Shaping a minibinder for a PRTase-CE domain protein

The target was a PRTase-CE domain-containing protein from Alphaproteobacteria, and the sequence used may represent a single domain of it. Its binding site spanned helices, strands and loops, mixing leucines and aromatic rings with charged side chains and accessible backbone groups.

Target sequence: MTIPHVFPDEANVLEACGRLVDFGAWEQTKIDPEGWLANFSEAERGYALILLSRFTFLADHLVDQLFRSAFQNLSNFLADDLETFADASARWREFCGRALITIVQGEDPNPSDSGWLFARKARQAIGIDQNQLFEPREVIERLANGFSGPVVFVDDFVGSGEQFLKTWRRSYSHASGSTSFERLETTPHAAATRATFYYCNAMTTEYGRRRISRHVPQLRISAGNVIPERYSLADPHSLLWPDSIRAEGIAFVERVGRRLGYDQDNGGELDWRGFHKLGLALAFQHSVPDANLPLFFTDNSGWTPLVRRL

The binder was a helical miniprotein of 70 residues, with this starting sequence: MKKEEVTEKAFERYLEKYGQDPRPGLFEFIEAFADVEEEFVGLNPDDEEEVQRFLDRFDERAEEQVEEYR

Modelled complex:
């Protein structure tokens, strides 16, 4: 039995970080373990080493694998108990050939986020044709005109699910007025067939998946990996802290976060637990989610971030 | 082949087996790599038999990590 009342050795943790770079799991220019550790006092260093040892960073090629897995798993929603392998393959090819691929925009009118990066991944990794990529407004037009095939939203990460829900409710202009995905789905229609909706993500939190499903139960969500709620560094039942250190570790995270200006408790931008209190320790080479503990990504007060947002 | 591509293959195999399981996360993947670190450092990625043996060893360690956290 090992009782973890001794913090990790700094040299061993940094060597492990170097091995993750050597494995190709980490991209060296996007994550700064030594600079980040230097933020902490001697009394704080042990807790910071635990945080670092639990941090998940994924280089682009691993994110590609997550997304490929998520997209291929959409086939699970098409299964027919009695079909042959040939019939299943034909059904999948038809799905991929008919699907409208679109992105999540939220309420922000600037769509320069990761959405189009992941639309390109669908084209390159799965063979989706360029002419199947549409902005949400264009999908709305096709739905209003009777399109009844698959609509697949693509994204890198679902934290709280808020950006999808805002897209689902957002009014988009089309030829005869404006409407939303939500209104189209709640309006009675006489079509013999109707569109089916999918959301395909490299990763999602279990929290975000449940929240979306509560509001949009017809949405079929696929992810390369689902993050359990107890994989939060802020959760009182966290699986990422050693049991004997968990309460003190969470208290440490709170003190540091508040010292850095994250002193609210409302799950907002200034909550020390990150957006929606998700308390994640996760970054992608292309993007750092705001659902992380802010102490990983902030540059407030001369702090050197582990990973930089933008 | 690059070593980066060996990591991709290991990850693909992991996701096929565990990616949709709500219990195992990416933490177990990272821990499994730590278990085979020395073999990975010395791996010749152009030797297909060596790569296959490494991937089989990785799969065994990943299964152990997943079972430990169940």
């Amino acid at each position: 039995m090992t009782i973890p009342h001794v913090f990790p050795d700094e040299a061993n943790v940094l060597e492990a970080c170097g091995r993750l770079v050597d494995f190709g799991a980490w991209e060296q220019t996007k994550i700064d373990p030594e600079g980040w550790l230097a933020n902490f006092s001697e009394a704080e260093r042990g807790y910071a080493l635990i945080l670092l040892s639990r941090f998940t960073f994924l280089a682009d090629h691993l994110v590609d694998q997550l997304f490929r897995s998520a997209f291929q798993n959409l086939s699970n929603f098409l299964a027919d108990d009695l079909e042959t392998f040939a019939d299943a393959s034909a059904r999948w090819r038809e799905f991929c050939g008919r699907a409208l691929i679109t992105i999540v925009q939220g309420e922000d009118p600037n769509p320069s986020d990761s959405g189009w990066l992941f639309a390109r991944k669908a084209r390159q990794a799965i063979g989706i044709d360029q002419n199947q990529l549409f902005e949400p407004r264009e999908v709305i037009e096709r739905l209003a005109n009777g399109f009844s095939g698959p609509v697949v939203f693509v994204d890198d990460f679902v934290g709280s699910g808020e950006q999808f829900l805002k897209t689902w409710r957002r009014s988009y202009s089309h030829a005869s007025g404006s409407t939303s995905f939500e209104r189209l789905e709640t309006t009675p229609h006489a079509a013999a067939t109707r569109a089916t909706f999918y959301y395909c993500n490299a990763m999602t939190t279990e929290y975000g998946r449940r929240r979306i499903s509560r509001h949009v139960p017809q949405l079929r969500i696929s992810a390369g990996n689902v993050i359990p709620e107890r994989y939060s560094l802020a959760d009182p039942h966290s699986l990422l802290w050693p049991d004997s250190i968990r309460a003190e570790g969470i208290a440490f995270v709170e003190r540091v976060g508040r010292r850095l200006g994250y002193d609210q408790d409302n799950g907002g931008e200034l909550d020390w637990r990150g957006f929606h209190k998700l308390g994640l320790a996760l970054a992608f080479q292309h993007s750092v989610p705001d659902a992380n503990l802010p102490l990983f990504f902030t540059d407030n007060s001369g702090w050197t971030p582990l990973v930089r947002r933008l | 082949m690059k070593k980066e591509e060996v990591t991709e293959k290991a990850f693909e195999r992991y996701l096929e087996k565990y990616g949709q399981d709500p219990r195992p996360g990416l933490f177990e993947f990272i821990e499994a790599f730590a278990d085979v670190e020395e073999e990975f450092v010395g791996l010749n990625p152009d030797d297909e038999e060596e790569v296959q043996r490494f991937l089989d060893r990785f799969d065994e360690r990943a299964e152990e990590q997943v079972e430990e956290y169940r």

Its first two helices and the loop between them lay against the site. Each step made one or two replacements in the parent sequence, meaning the best design up to that point. Every structure here, and every gain, loss or tie, was a computational estimate rather than a measurement.

Step 1 put leucine in place of Glu37, in the binder's second helix, and greatly tightened predicted binding. The glutamate had rested against the target's Arg19 and Phe23, forming a salt bridge with the arginine. Leucine kept both neighbors without the bridge, suggesting that a compact, nonpolar side chain suited this patch better than a charge. Elsewhere, binder Lys3 gained a salt bridge to target Asp22 and contact with Phe23, while binder Phe40 left that ring. Leu37 was carried forward.

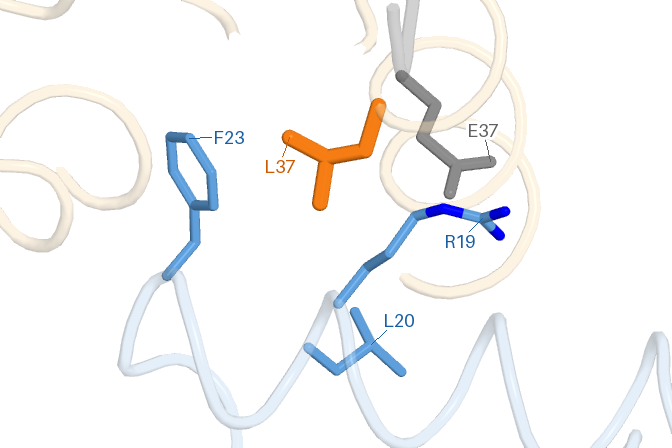
Leucine (orange) in place of Glu37 (gray), with the target's Arg19, Leu20 and Phe23 in blue. Only one of the repeated predictions is pictured each time, with dashes for its possible hydrogen bonds; the text goes by what most predictions agree on, which may be fewer bonds.

Step 2 tried histidine in place of Ile30, also in the second helix. Predicted affinity fell sharply relative to the parent sequence. Isoleucine had only grazed the target's Leu20, Trp26 and Phe57, whereas histidine leaned on target Thr56 and hydrogen-bonded to the Phe57 backbone. That bond may not have repaid the cost of taking a polar ring out of water. Binder Lys3 also lost its new contacts, and the variant was dropped.

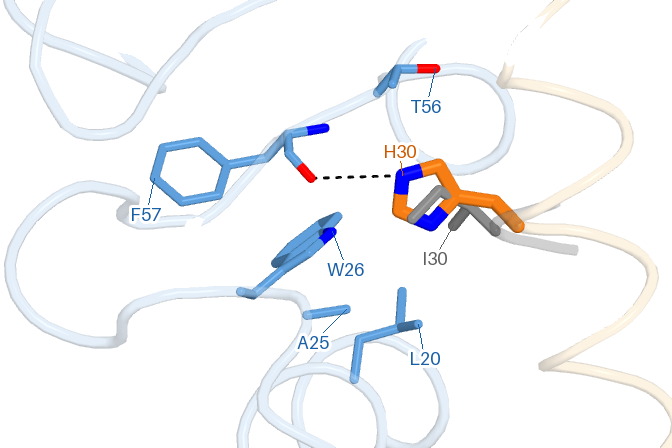
Histidine in place of Ile30, near the target's Leu20, Trp26, Thr56 and Phe57.

Step 3 combined tyrosine in place of Pro24, in the binder's connecting loop, with histidine in place of Ile30. The computed result was tighter binding. Position 24 kept its backbone hydrogen bond to target Asn225. Histidine again reached the target's Thr56 and Phe57, but now also nestled against Leu20 and Trp26 and hydrogen-bonded to the tryptophan. Only Tyr24 distinguished this variant from the previous one, so the loop change probably let the histidine seat differently. Both replacements entered the parent sequence.

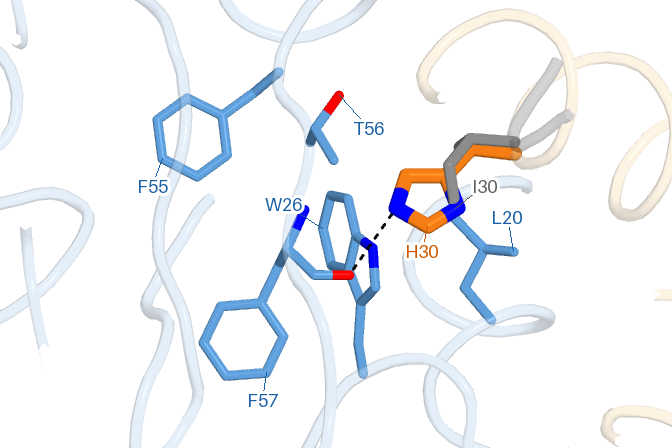
Histidine in place of Ile30, among the target's Leu20, Trp26, Phe55, Thr56 and Phe57.

In step 4, the variant with tyrosine in place of Glu31, in the second helix, was predicted to bind about as tightly as the parent sequence. A salt bridge to target Arg54 gave way to hydrogen bonds with that arginine and its neighbor Ser53, plus packing against the serine. The trade appeared even, and Glu31 stayed.

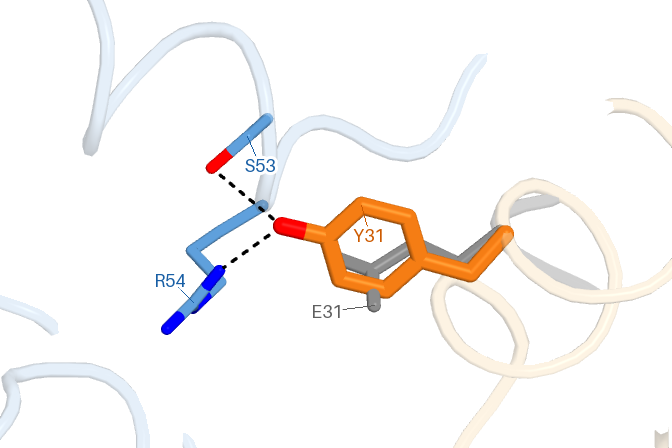
Tyrosine in place of Glu31, beside the target's Ser53 and Arg54.

Step 5, isoleucine in place of Arg23 in the binder's loop, was flagged for a large predicted loss of affinity. Arginine had merely brushed the target's Pro228 and Tyr231, and isoleucine brushed only the proline, so local contacts explained little. Farther away, binder Lys3 lost its hold on target Asp22 and Phe23. The arginine was kept.

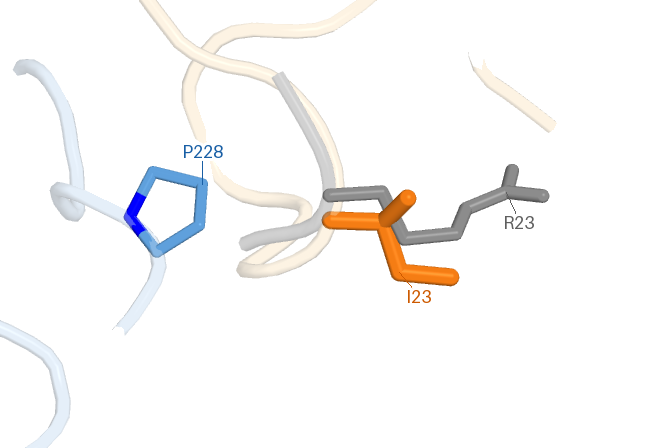
Isoleucine in place of Arg23, near the target's Pro228.

Step 6 introduced histidine in place of Tyr24 and methionine in place of Leu37. Built into the parent sequence, the pair greatly loosened modelled binding. His24 lacked the backbone hydrogen bond to target Asn225 and made only glancing contacts. Methionine met the target's Arg19 and Phe23 as leucine had, although binder Ala34 and Arg70 lost contacts. Either replacement could have been responsible, and neither was retained.

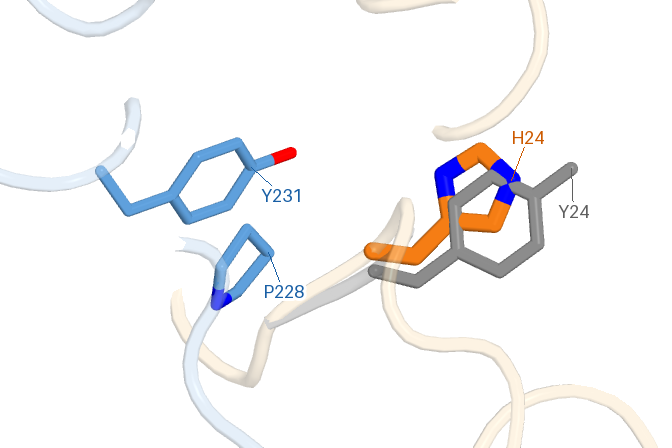
Histidine in place of Tyr24, near the target's Pro228 and Tyr231.

Step 7 put methionine in place of Tyr24, and predicted affinity decreased. The backbone hydrogen bond to target Asn225 disappeared, leaving the position without a lasting contact, and binder Arg70 parted from target Tyr231. Since both proline and tyrosine had supported the backbone bond, this side chain may have mattered through its influence on loop shape. Tyr24 remained.

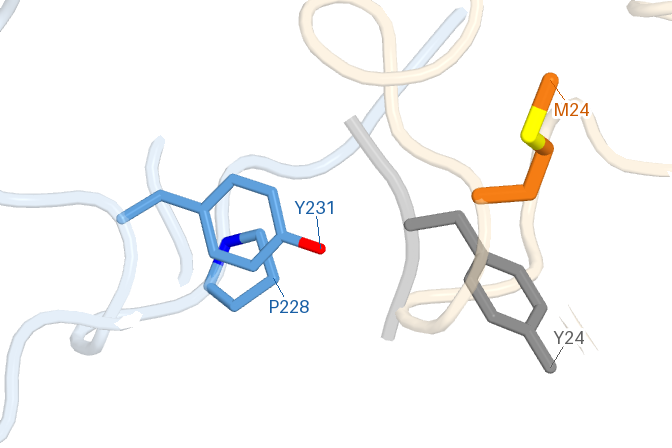
Methionine in place of Tyr24, with the target's Pro228 and Tyr231.

For step 8, histidine in place of Glu4 in the first helix, computed binding was essentially unaltered. Glutamate had lain against target His61, while histidine only skimmed the target's Phe23, Gly24 and His61. The original contact seemed to contribute little, and the parent sequence stood.

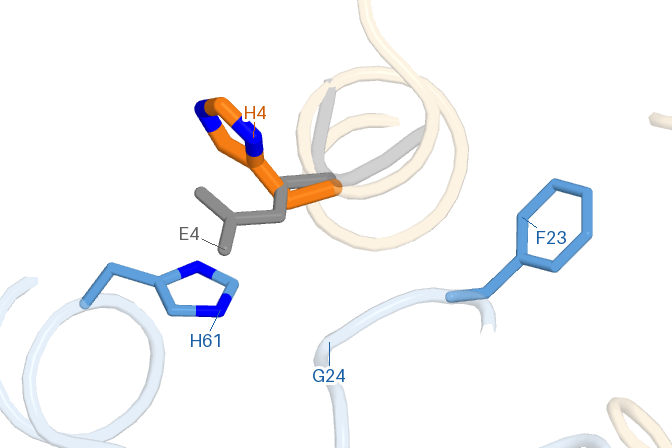
Histidine in place of Glu4, near the target's Phe23, Gly24 and His61.

In step 9, the variant with leucine in place of Tyr18, in the first helix, was predicted to bind far less tightly. Tyrosine had no persistent target contact, and leucine gained one with Asn225. However, binder Gly19 and Tyr24 lost their backbone hydrogen bonds to that asparagine, and binder Gln20 lost its bond to the backbone of target Ala223. Tyr18 may have braced the loop for those interactions, and it was retained.

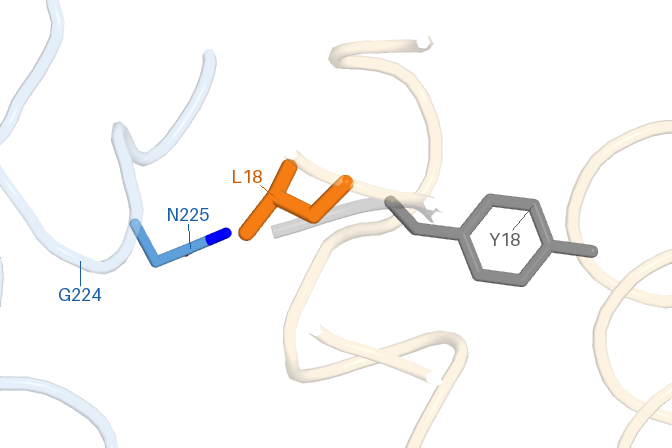
Leucine in place of Tyr18, beside the target's Gly224 and Asn225.

Step 10 paired asparagine in place of His30 with phenylalanine in place of Tyr69, in the third helix. The prediction flagged a large affinity loss. The smaller asparagine hardly reached the target's Phe55 and Thr56, giving up histidine's packing and hydrogen bonds. Neither residue at position 69 touched the target consistently in this comparison. That made position 30 the likelier cause, though the two were not separated. Both replacements were discarded.

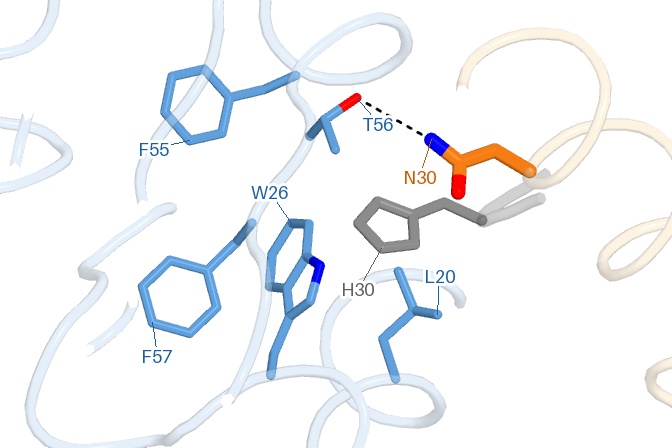
Asparagine in place of His30, with the target's Leu20, Trp26, Phe55, Thr56 and Phe57.

Step 11 put leucine in place of Val6, in the first helix, and preserved predicted binding. Both hydrophobic side chains sat against target Phe23, and leucine's extra carbon apparently added nothing useful. Valine stayed.

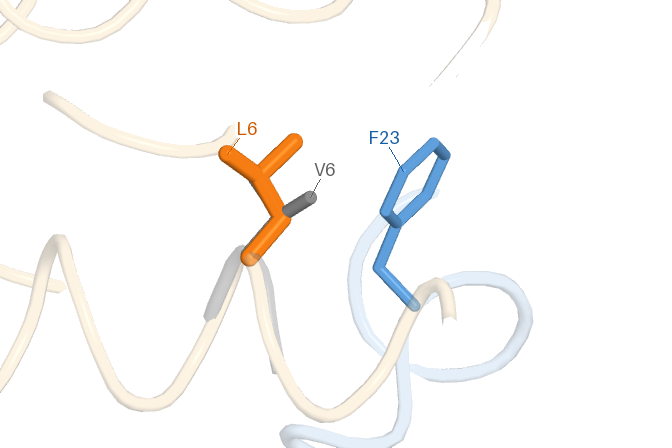
Leucine in place of Val6, beside the target's Phe23.

Step 12 tried valine in place of Gln65, in the binder's third helix, and predicted affinity increased. Neither side chain maintained contact with the target. Binder Glu31 even lost its salt bridge to target Arg54, and binder Arg70 its interactions with target Tyr231, so the contacts did not explain the gain. Val65 joined the parent sequence.

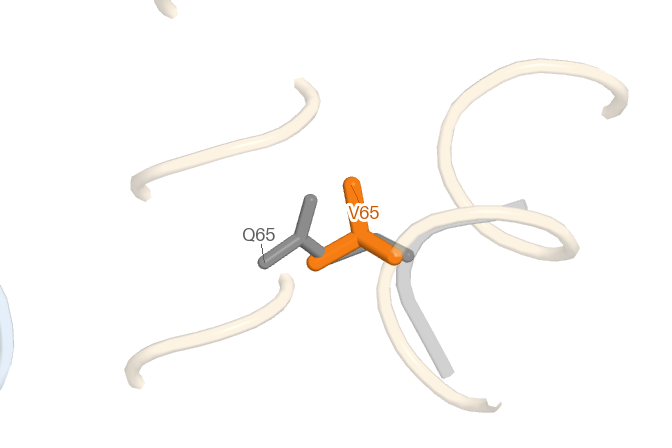
Valine in place of the binder's Gln65, with no target residue close enough to draw.

For step 13, tyrosine in place of Pro22 in the binder's loop, computed binding stayed about the same. Tyrosine kept proline's contact with target Val226 and also reached target Arg209. The added surface may have been offset by the loss of proline's rigidity. The replacement was not adopted.

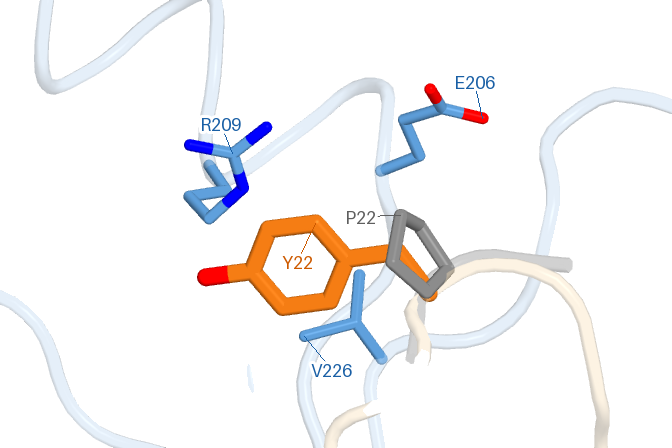
Tyrosine in place of Pro22, near the target's Glu206, Arg209 and Val226.

In step 14, the variant with leucine in place of Thr7, in the first helix, was expected to bind much less tightly than the parent sequence. Threonine had hydrogen-bonded to the backbone of target Phe23 while fitting against target Ala25 and Leu62. Leucine, bulkier and without a hydroxyl, kept only Ala25. Nearby, binder Lys3 and Val6 lost contacts too. The spot seemed to suit a small side chain able to hydrogen-bond, and Thr7 was kept.

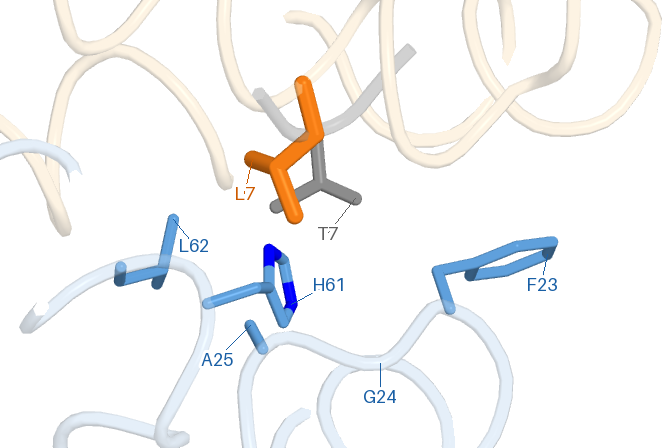
Leucine in place of Thr7, among the target's Phe23, Ala25, His61 and Leu62.

Step 15 put leucine in place of His30 and left modelled binding roughly unchanged. Leucine still pressed against the target's Leu20 and Thr56, but lacked the hydrogen bonds to Trp26 and Phe57. A nonpolar side chain costs less to bury, which may have balanced the missing bonds. His30 remained in the parent sequence.

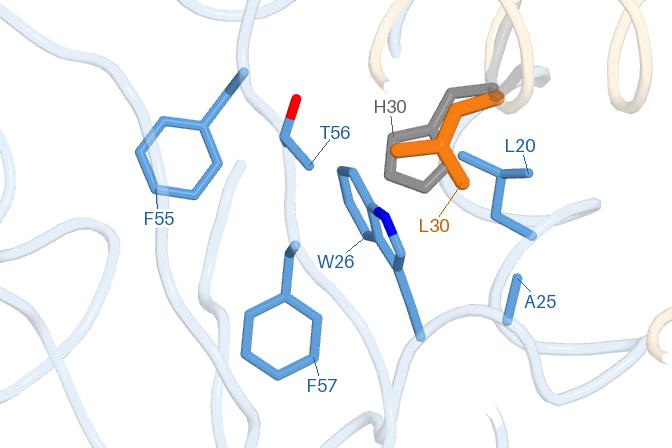
Leucine in place of His30, with the target's Leu20, Trp26, Thr56 and Phe57.

Step 16 combined arginine in place of Phe11, in the first helix, with aspartate in place of Glu28, in the second. Predicted affinity dropped steeply. Phenylalanine had covered the target's Leu62, Gln65 and Leu66, and glutamate had hydrogen-bonded to target Tyr231. The variant could not be placed reliably on the target, so its contacts were unknown. A charge on the leucine patch or a shorter reach toward the tyrosine could each have hurt. Neither replacement was kept.

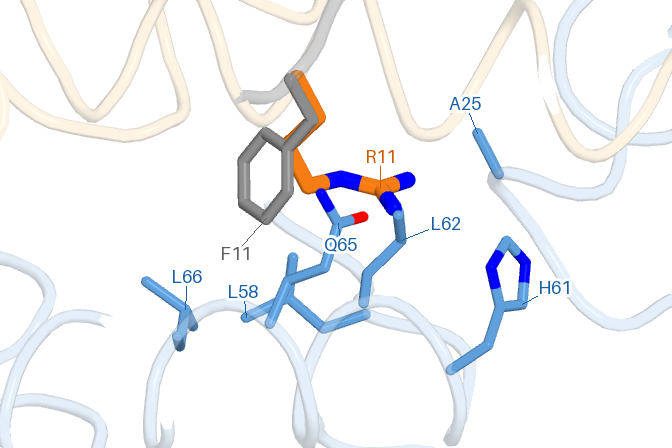
Arginine in place of Phe11, with the variant overlaid on the parent's pose near the target's Leu62, Gln65 and Leu66.

Step 17, tyrosine in place of Leu37, was flagged for a predicted loss of affinity. Tyrosine kept the contacts with target Arg19 and Phe23 and added packing and a hydrogen bond to target Asp22. Binder Lys3, however, lost its Asp22 salt bridge and its contact with Phe23. The larger ring may have displaced something more useful than it supplied, and Leu37 stayed.

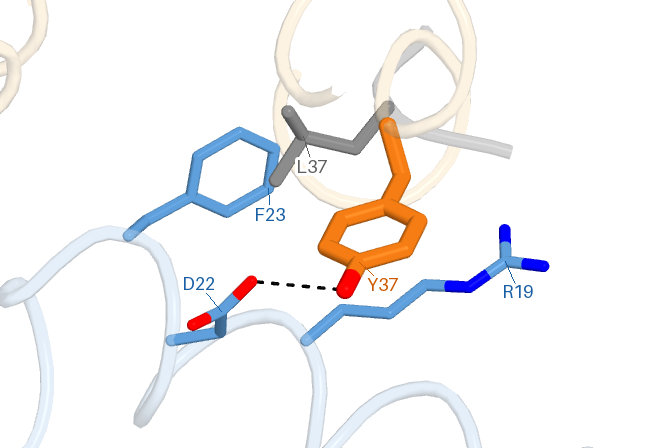
Tyrosine in place of Leu37, beside the target's Arg19, Asp22 and Phe23.

The best design overall came from step 12. It carried Tyr24, His30, Leu37 and Val65, and was predicted to bind far better than the starting design.

Final sequence: MKKEEVTEKAFERYLEKYGQDPRYGLFEFHEAFADVLEEFVGLNPDDEEEVQRFLDRFDERAEEVVEEYR

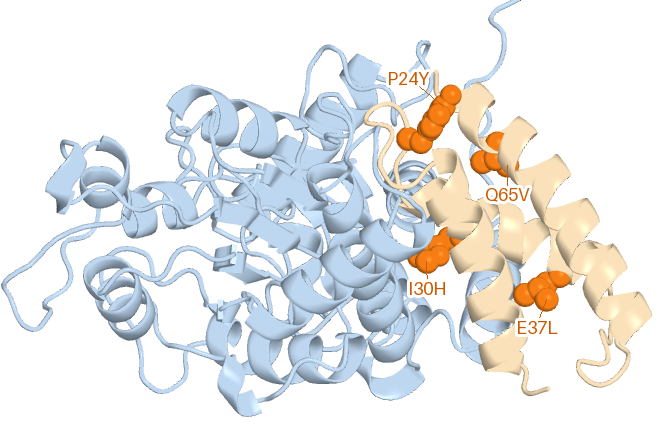
The final complex, with the target in pale blue, the binder in pale orange and the side chains that differ from the start as orange spheres.

Taken together, the predictions favored hydrophobic packing supported by well-placed hydrogen bonds. Against the target's Arg19 and Phe23, binder position 37 did better with leucine than with glutamate or tyrosine, and position 7 preferred small, polar threonine to leucine. Every variant seen to lose the salt bridge from binder Lys3 to target Asp22 fared worse, though that bridge was never tested directly. With Tyr24 present, position 30 accepted either a hydrogen-bonded histidine or a nonpolar leucine. Binder Phe11 and Leu26 covered the target's leucines, and binder Glu28 reached target Tyr231.

The predictions also favored keeping the binder's Tyr18, Arg23 and Tyr24, along with the loop's hydrogen bonds to target Ala223 and Asn225. They argued against His30 while position 24 was proline, and against three pairs: His24 with Met37, Asn30 with Phe69, and Arg11 with Asp28. Extra contacts alone brought no predicted gain, and those made at binder positions 18 and 37 at the expense of existing polar interactions came with weaker predicted binding.